Nanobody variants against a polymerase beta nucleotidyltransferase domain

The nanobody covers a surface where helices lie alongside a beta strand, offering charged side chains, hydrophobic patches and exposed backbone. This surface belongs to a polymerase beta nucleotidyltransferase domain-containing protein from Pseudomonadota.

Target sequence: MKLQDKELALVQKILSEIVPHCEVWAFGSRVKGNPKPFSDLDLALVDNKPIPLDTRASLAEAFSESDLPWKVDLVDWHSISPEFQKIIRASYEVIQTPASSKPSR

Starting nanobody (VHH) sequence: EVQLVESGGGLVQPGGSLTLSCAASGFTVSDWYMAWYRQAPGKKRELVAYIDTGGSTSYMKSVKGRFTISRDNAKNSVYLQMNSLRAEDTAVYYCAASPHYRVNVYWGQGTLVTVSS

Predicted structure:
């Protein structure tokens, strides 16, 4: 996956704080293709249910307020088409797995 | 370009009614989650009501039975009918939209509702 380690760490920190129980997959040009320096980071939030609206608002705010030099585009795995799911499954990297039975300290 | 334009705010007496409108462009309102949020001075913005892509609605506890969210697909618009208004309903009301397939939230500029005698 093509981004700096500090950028990935920031993304993972935001995800673990807001959606610690979701599996998160990176896909798109930073995984499969040839990204430009400011290409979006494409992420799929994998859960059994659609991501609730208040959770969506929290994620959007957190990424908007971050120092990341590019946009983070989040898709809701539950809500995208089966055809799009097939495309993502063909080339992705897991960047977050759900915490086990103890997500916080 | 996604745009949300709220209208219909104003000054109303307690017990009165008001209808807020949200005209959307750049997407089809029935394909997205549509919501109303409000923010009173010094308070966090809070979800008031939403309507999902299937037409199911949800309301915060303090407005349930008094407020109704609806949409008009022909006008690509969403409404908030507010009845039995109380002083605690005084806030700036924001239309919000989120595509069902993406975790993004788009906001309008807000419309002020003041409930005062």

Numbering runs sequentially along each chain and follows no antibody scheme. All structures and binding outcomes here come from computed models of the complex, and none is measured.

In the starting design, the binder's CDR3 hydrogen-bonds to the target's helical Arg56 and pairs, backbone to backbone, with target strand residues Leu74 and Asp76. Binder Tyr33 in CDR1 also rests against Arg56, while framework residues Tyr37 and Leu47 cover the patch formed by target Leu53 and Asp54. Each candidate mutates the binder and is compared with the reference, meaning the best design so far, initially the starting one.

Candidate 1. Pro99→Tyr is a predicted regression from the reference. Binder Pro99 sits in CDR3, where its backbone hydrogen-bonds to target Arg56. With tyrosine, the binder cannot be placed reliably on the target, so its new contacts are unknown. A bulky aromatic side chain may be hard to accommodate in this part of the loop. Pro99 stays.

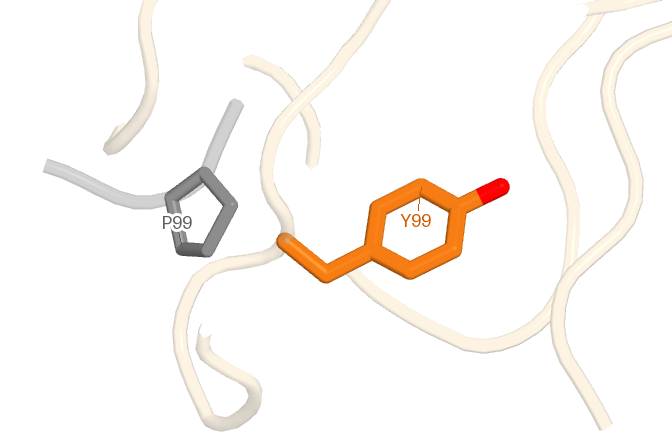
Pro99→Tyr laid onto the earlier design's pose, with the old side chain gray and the new one orange; target residues, blue in the close-ups, are too distant to be drawn here. The close-ups each come from a single predicted structure, whose polar contacts are dashed; only those that persist from model to model count as bonds in the text.

Candidate 2. Predicted binding after Tyr33→Glu is weaker. The CDR1 tyrosine lies against target Arg56, and the glutamate variant yields no dependable model of the complex. Although an acid might seem a natural partner for arginine, it lacks the broad aromatic face on which an arginine can rest, and losing that face is a plausible cost. The mutation is dropped.

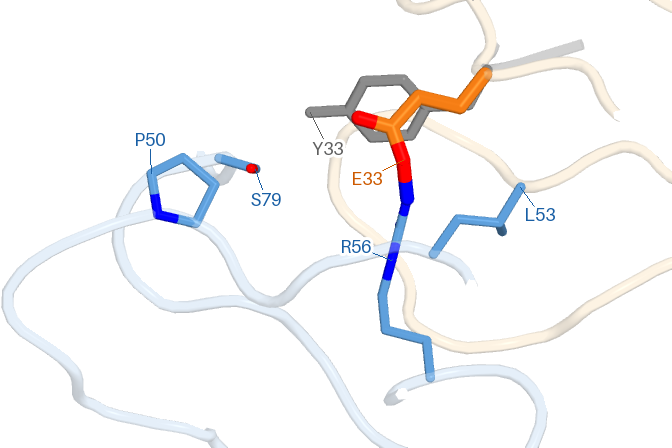
Tyr33→Glu with target Pro50, Leu53, Arg56 and Ser79.

Candidate 3. Tyr101→Phe/Val103→Ile versus the reference: the predicted advantage goes to the reference. Binder Tyr101 and Val103 make the backbone hydrogen bonds to target Asp76 and Leu74, respectively. Tyr101 also touches target Ile80, while Val103 nestles among Arg56, Leu59 and Leu74. The mutations only remove a hydroxyl and add a carbon, yet leave the binding mode uncertain. Crowding at 103 is possible, but the two effects cannot be separated, and neither change is kept.

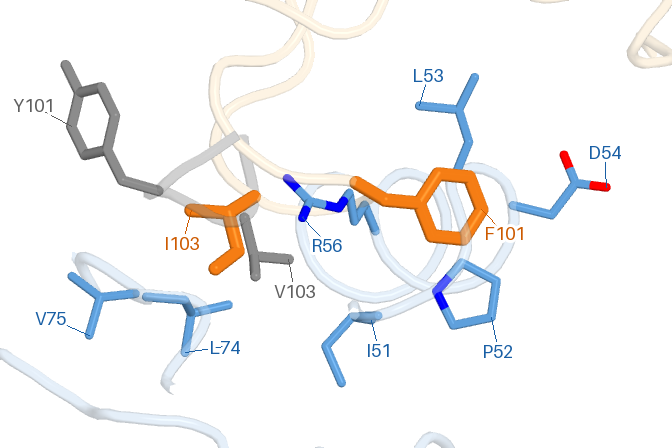
Tyr101→Phe/Val103→Ile laid onto the earlier design's pose, with target residues including Leu53, Arg56, Leu74 and Val75.

Candidate 4. Tyr33→His produces weaker predicted binding. Histidine retains a ring at the binder position facing target Arg56, but no trustworthy placement of this variant emerges. Together with the glutamate result, this suggests that a smaller, more polar side chain is a poor substitute for tyrosine's packing surface. The starting design remains the reference.

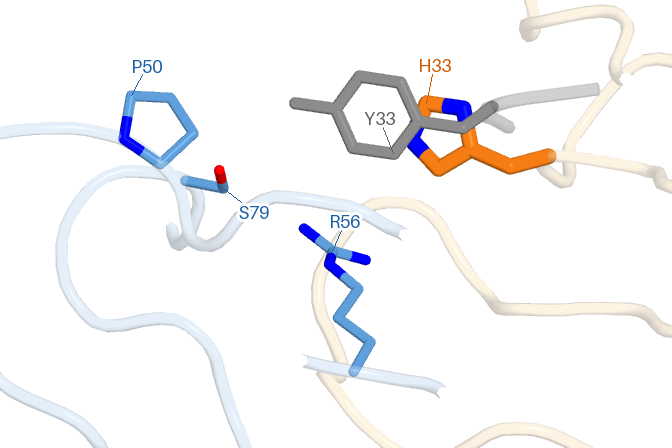
Tyr33→His with target Pro50, Arg56 and Ser79.

Candidate 5. Tyr101→Thr is a predicted improvement on the reference. Like tyrosine, threonine pairs its backbone with target Asp76 and sits against target Ile80, so the contacts do not explain the gain. One possibility is that a beta-branched residue, which favors extended backbone, suits pairing with the target strand. Thr101 is carried forward.

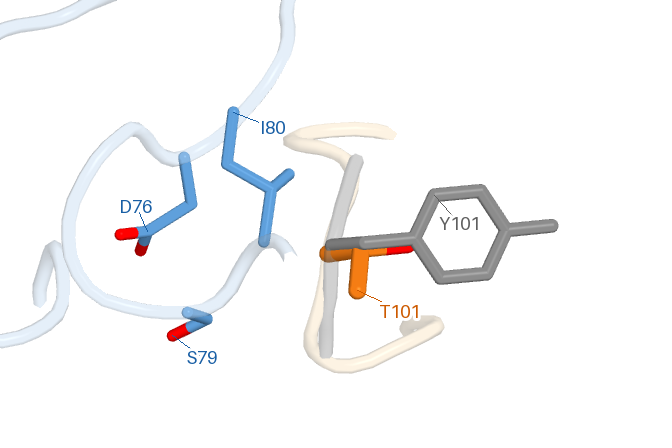
Tyr101→Thr with target Asp76, Ser79 and Ile80.

Candidate 6. Modelled binding after His100→Pro is stronger. This CDR3 position keeps its backbone hydrogen bonds to target Arg56 and Ser79, although histidine's packing against Ser79 is lost. Further along the loop, binder Val103 gains contact with target Asp76. Proline restricts backbone rotation and may hold the loop in a shape that fits the site. Pro100 joins Thr101 in the reference.

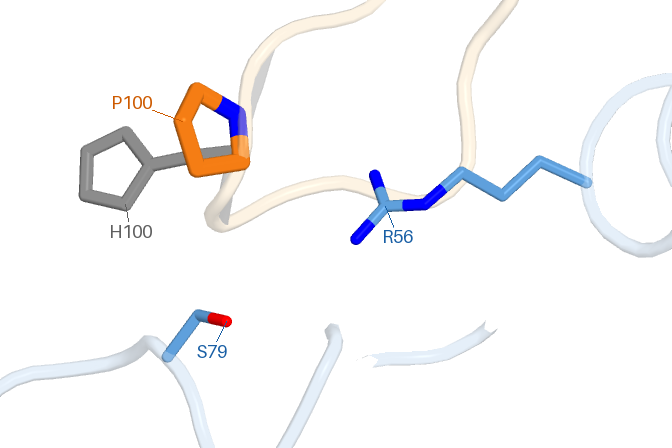
His100→Pro with target Arg56 and Ser79.

Candidate 7. Tyr33→Ile/Ser98→Asp versus the reference: a large computed advantage to the reference. Both original binder residues engage target Arg56, Tyr33 through packing and Ser98, in CDR3, through a hydrogen bond. The variant has no well-defined bound arrangement. Aspartate could in principle form a salt bridge with the arginine, but that requires suitable geometry, and the aromatic ring disappears at the same time. Either change could be responsible, and both are discarded.

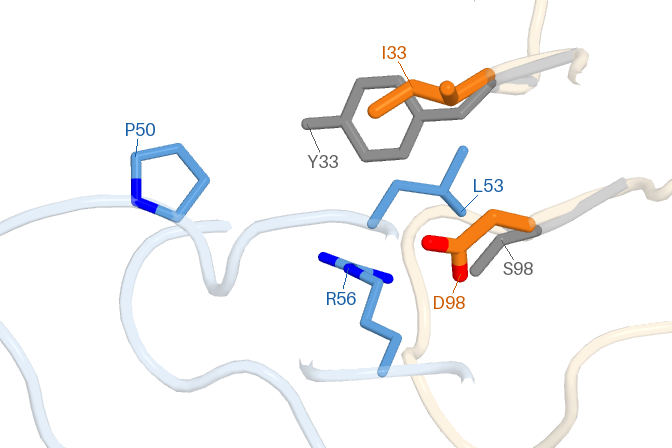
Tyr33→Ile/Ser98→Asp laid onto the earlier design's pose, with target Pro50, Leu53 and Arg56.

Candidate 8. Val103→Phe produces much weaker predicted binding. In the reference, binder Val103 fits among target Leu45, Arg56, Leu59, Leu74 and Asp76 while its backbone bonds to Leu74. Where the phenylalanine variant would sit is unresolved. The leucine-lined pocket probably has too little room for a phenyl ring, however hydrophobic, and crowding there could also disrupt the backbone pairing. Val103 stays.

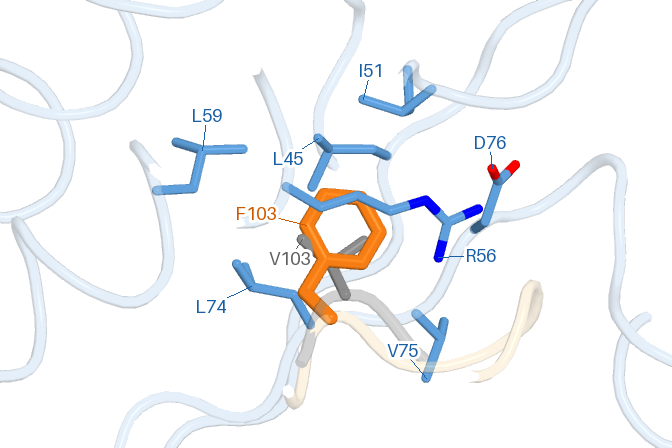
Val103→Phe with target residues including Leu45, Arg56, Leu59, Leu74 and Asp76.

Candidate 9. Pro99→Ala/Thr101→Trp is a computed improvement on the reference. Binder Ala99 preserves the backbone hydrogen bond to target Arg56. Trp101 keeps the pairing with target Asp76 and the contact with Ile80, but loses the contact that Thr101 makes with Ser79 in the reference. Binder Val103 now also reaches target Val75. The loop may settle more closely against the strand, though this comparison alone cannot assign the gain to either mutation. Both are carried forward.

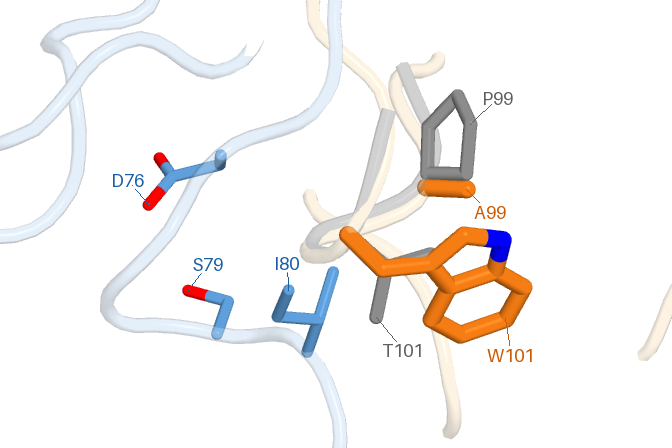
Pro99→Ala/Thr101→Trp with target Asp76, Ser79 and Ile80.

Candidate 10. Binding after Ser98→Gly/Val103→Trp is expected to be far weaker. Glycine removes the hydroxyl from a binder residue that hydrogen-bonds to target Arg56, and tryptophan puts a double ring where valine fits among the target's leucines. No reliable complex is obtained. Overfilling the pocket would agree with the phenylalanine result, but the change at 98 may also contribute. The reference is unchanged.

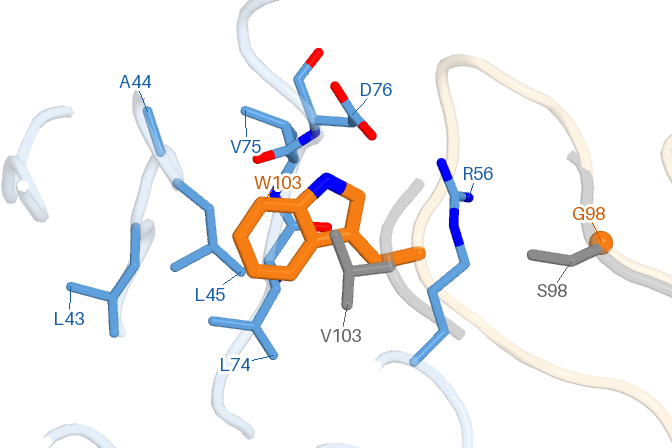
Ser98→Gly/Val103→Trp laid onto the earlier design's pose, with target residues including Leu45, Arg56, Leu74, Val75 and Asp76.

Candidate 11. Tyr33→His/Val105→Ile versus the reference: the prediction strongly favors the reference. Where binder Tyr33 rests on target Arg56, histidine only grazes that residue and Leu53. In CDR3, Val105 contacts target Arg56 and Ala57, whereas isoleucine contacts Leu53 and Ala57. Both positions thus give up packing against the arginine, a likely reason for the loss. His33 is already unfavorable in candidate 4, so the separate effect of Ile105 is unknown. Neither is retained.

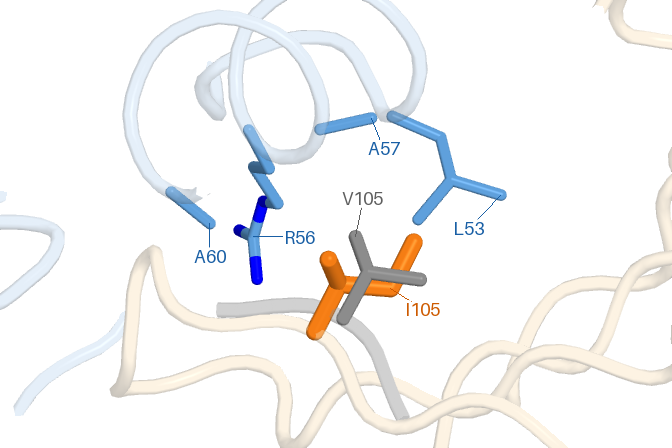
Val105→Ile with target Leu53, Arg56, Ala57 and Ala60.

Candidate 12. Ser98→Tyr produces far weaker modelled binding. The binder's serine hydrogen-bonds to target Arg56, and the variant's position on the target is too uncertain to describe. Tyrosine also carries a hydroxyl, but at the far end of a large ring. It probably cannot reproduce serine's short reach and may crowd the residues around the arginine. Ser98 stays.

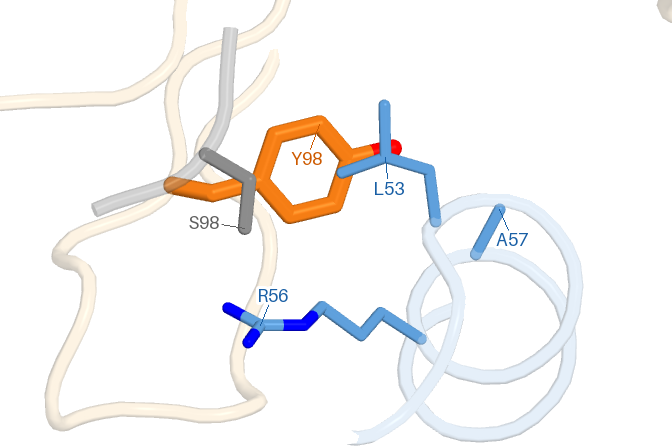
Ser98→Tyr with target Leu53, Arg56 and Ala57.

Candidate 13. Trp101→Thr brings essentially no predicted change from the reference. Threonine maintains the backbone bond to target Asp76 and the contact with Ile80, and regains contact with Ser79. The large indole therefore seems dispensable. Because this candidate differs from candidate 6 only by Ala99, it also points to Pro99→Ala as the main source of the gain in candidate 9, perhaps by relaxing a stiff pair of consecutive prolines. The reference keeps Trp101.

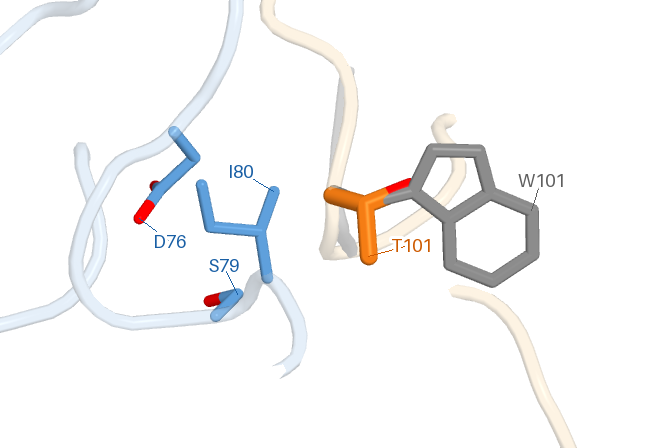
Trp101→Thr with target Asp76, Ser79 and Ile80.

Candidate 14. Computed binding after Val105→Trp is much weaker. Binder Val105 lies against the target helix at Arg56 and Ala57, and the tryptophan variant gives no credible bound structure. A compact side chain allows a close approach to this helix, whereas an indole probably forces the loop away. Val105 stays.

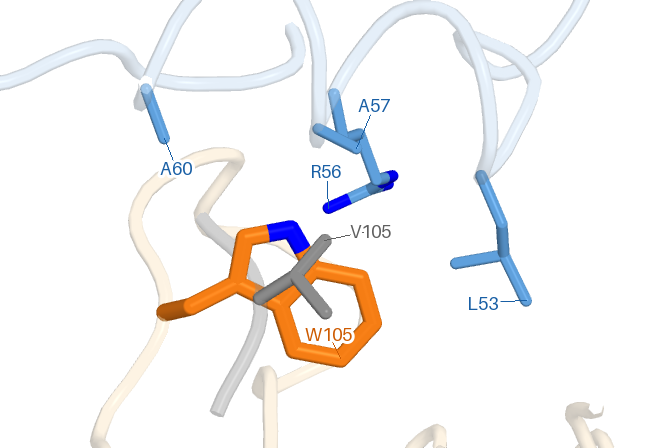
Val105→Trp with target Leu53, Arg56, Ala57 and Ala60.

Candidate 15. Pro100→Ile/Asn104→Ser is a large predicted regression from the reference. Binder Ile100 keeps the backbone hydrogen bond to target Arg56 and adds packing against Ser79. Asn104, also in CDR3, only brushes target Arg56 and Ala60, and serine retains just the light touch on Ala60. These small differences do not account for so large a loss. Removing proline's constraint may matter, but its effect is not isolated, and both mutations are dropped.

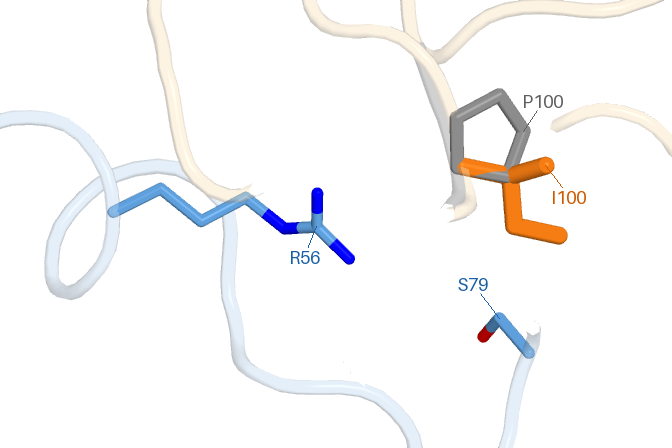
Pro100→Ile with target Arg56 and Ser79.

Candidate 16. Tyr33→His/Ser98→Arg produces much weaker predicted binding. The mutations replace the binder ring that lies against target Arg56 and the serine that hydrogen-bonds to it, and the resulting complex cannot be modelled with confidence. A long, positively charged side chain near Arg56 could add crowding and repulsion to the cost already seen for His33. Neither mutation is kept.

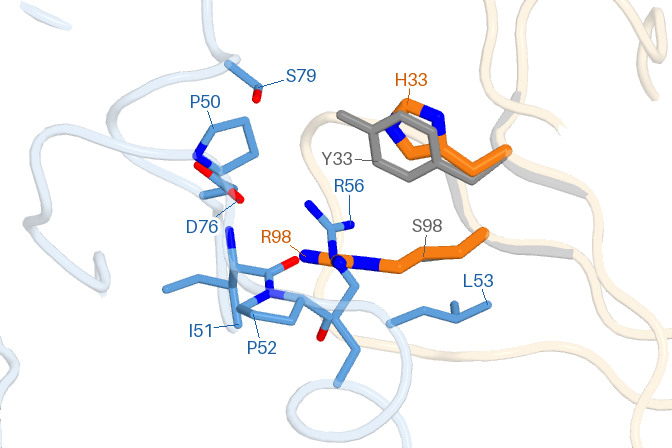
Tyr33→His/Ser98→Arg laid onto the earlier design's pose, with target residues including Pro50, Leu53, Arg56, Asp76 and Ser79.

The best design overall is candidate 9, which carries Pro99→Ala/His100→Pro/Tyr101→Trp relative to the start. It is predicted to bind far better than the starting design, with moderate confidence in the modelled interface.

Final sequence: EVQLVESGGGLVQPGGSLTLSCAASGFTVSDWYMAWYRQAPGKKRELVAYIDTGGSTSYMKSVKGRFTISRDNAKNSVYLQMNSLRAEDTAVYYCAASAPWRVNVYWGQGTLVTVSS

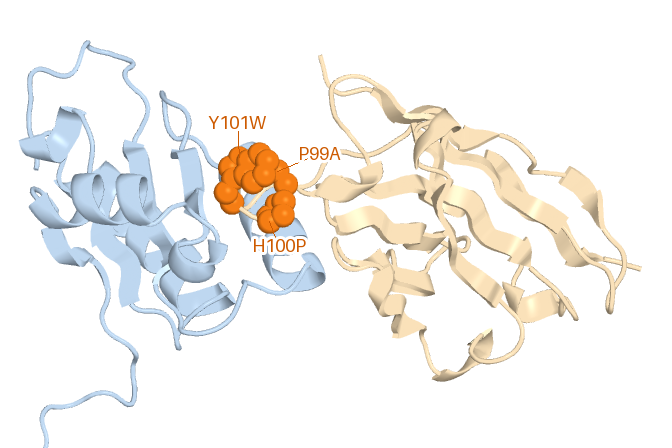
The whole final complex, with the target pale blue, the binder pale orange and the side chains that differ from the start shown as orange spheres.

The predictions favor a binder that surrounds target Arg56 and pairs its CDR3 backbone with the target strand at Leu74 and Asp76. Around the arginine, they prefer an aromatic tyrosine at binder position 33, a small hydrogen-bonding serine at 98 and a compact valine at 105, supported by backbone hydrogen bonds from 99, 100 and 102. Binder Val103 suits the pocket lined by target Leu45, Leu59 and Leu74. Binder Tyr37, Leu47 and Tyr50 cover target Leu53 and Asp54, though no alternatives are tested there.

The predicted gains lie at binder positions 99 to 101, where backbone shape appears to count for more than side-chain contact. Alanine followed by proline is favored, with tryptophan or threonine about equally suitable at 101. The models argue against large aromatic residues at 98, 99, 103 and 105, and against trading the ring of Tyr33 for histidine or for a charge complementary to the arginine.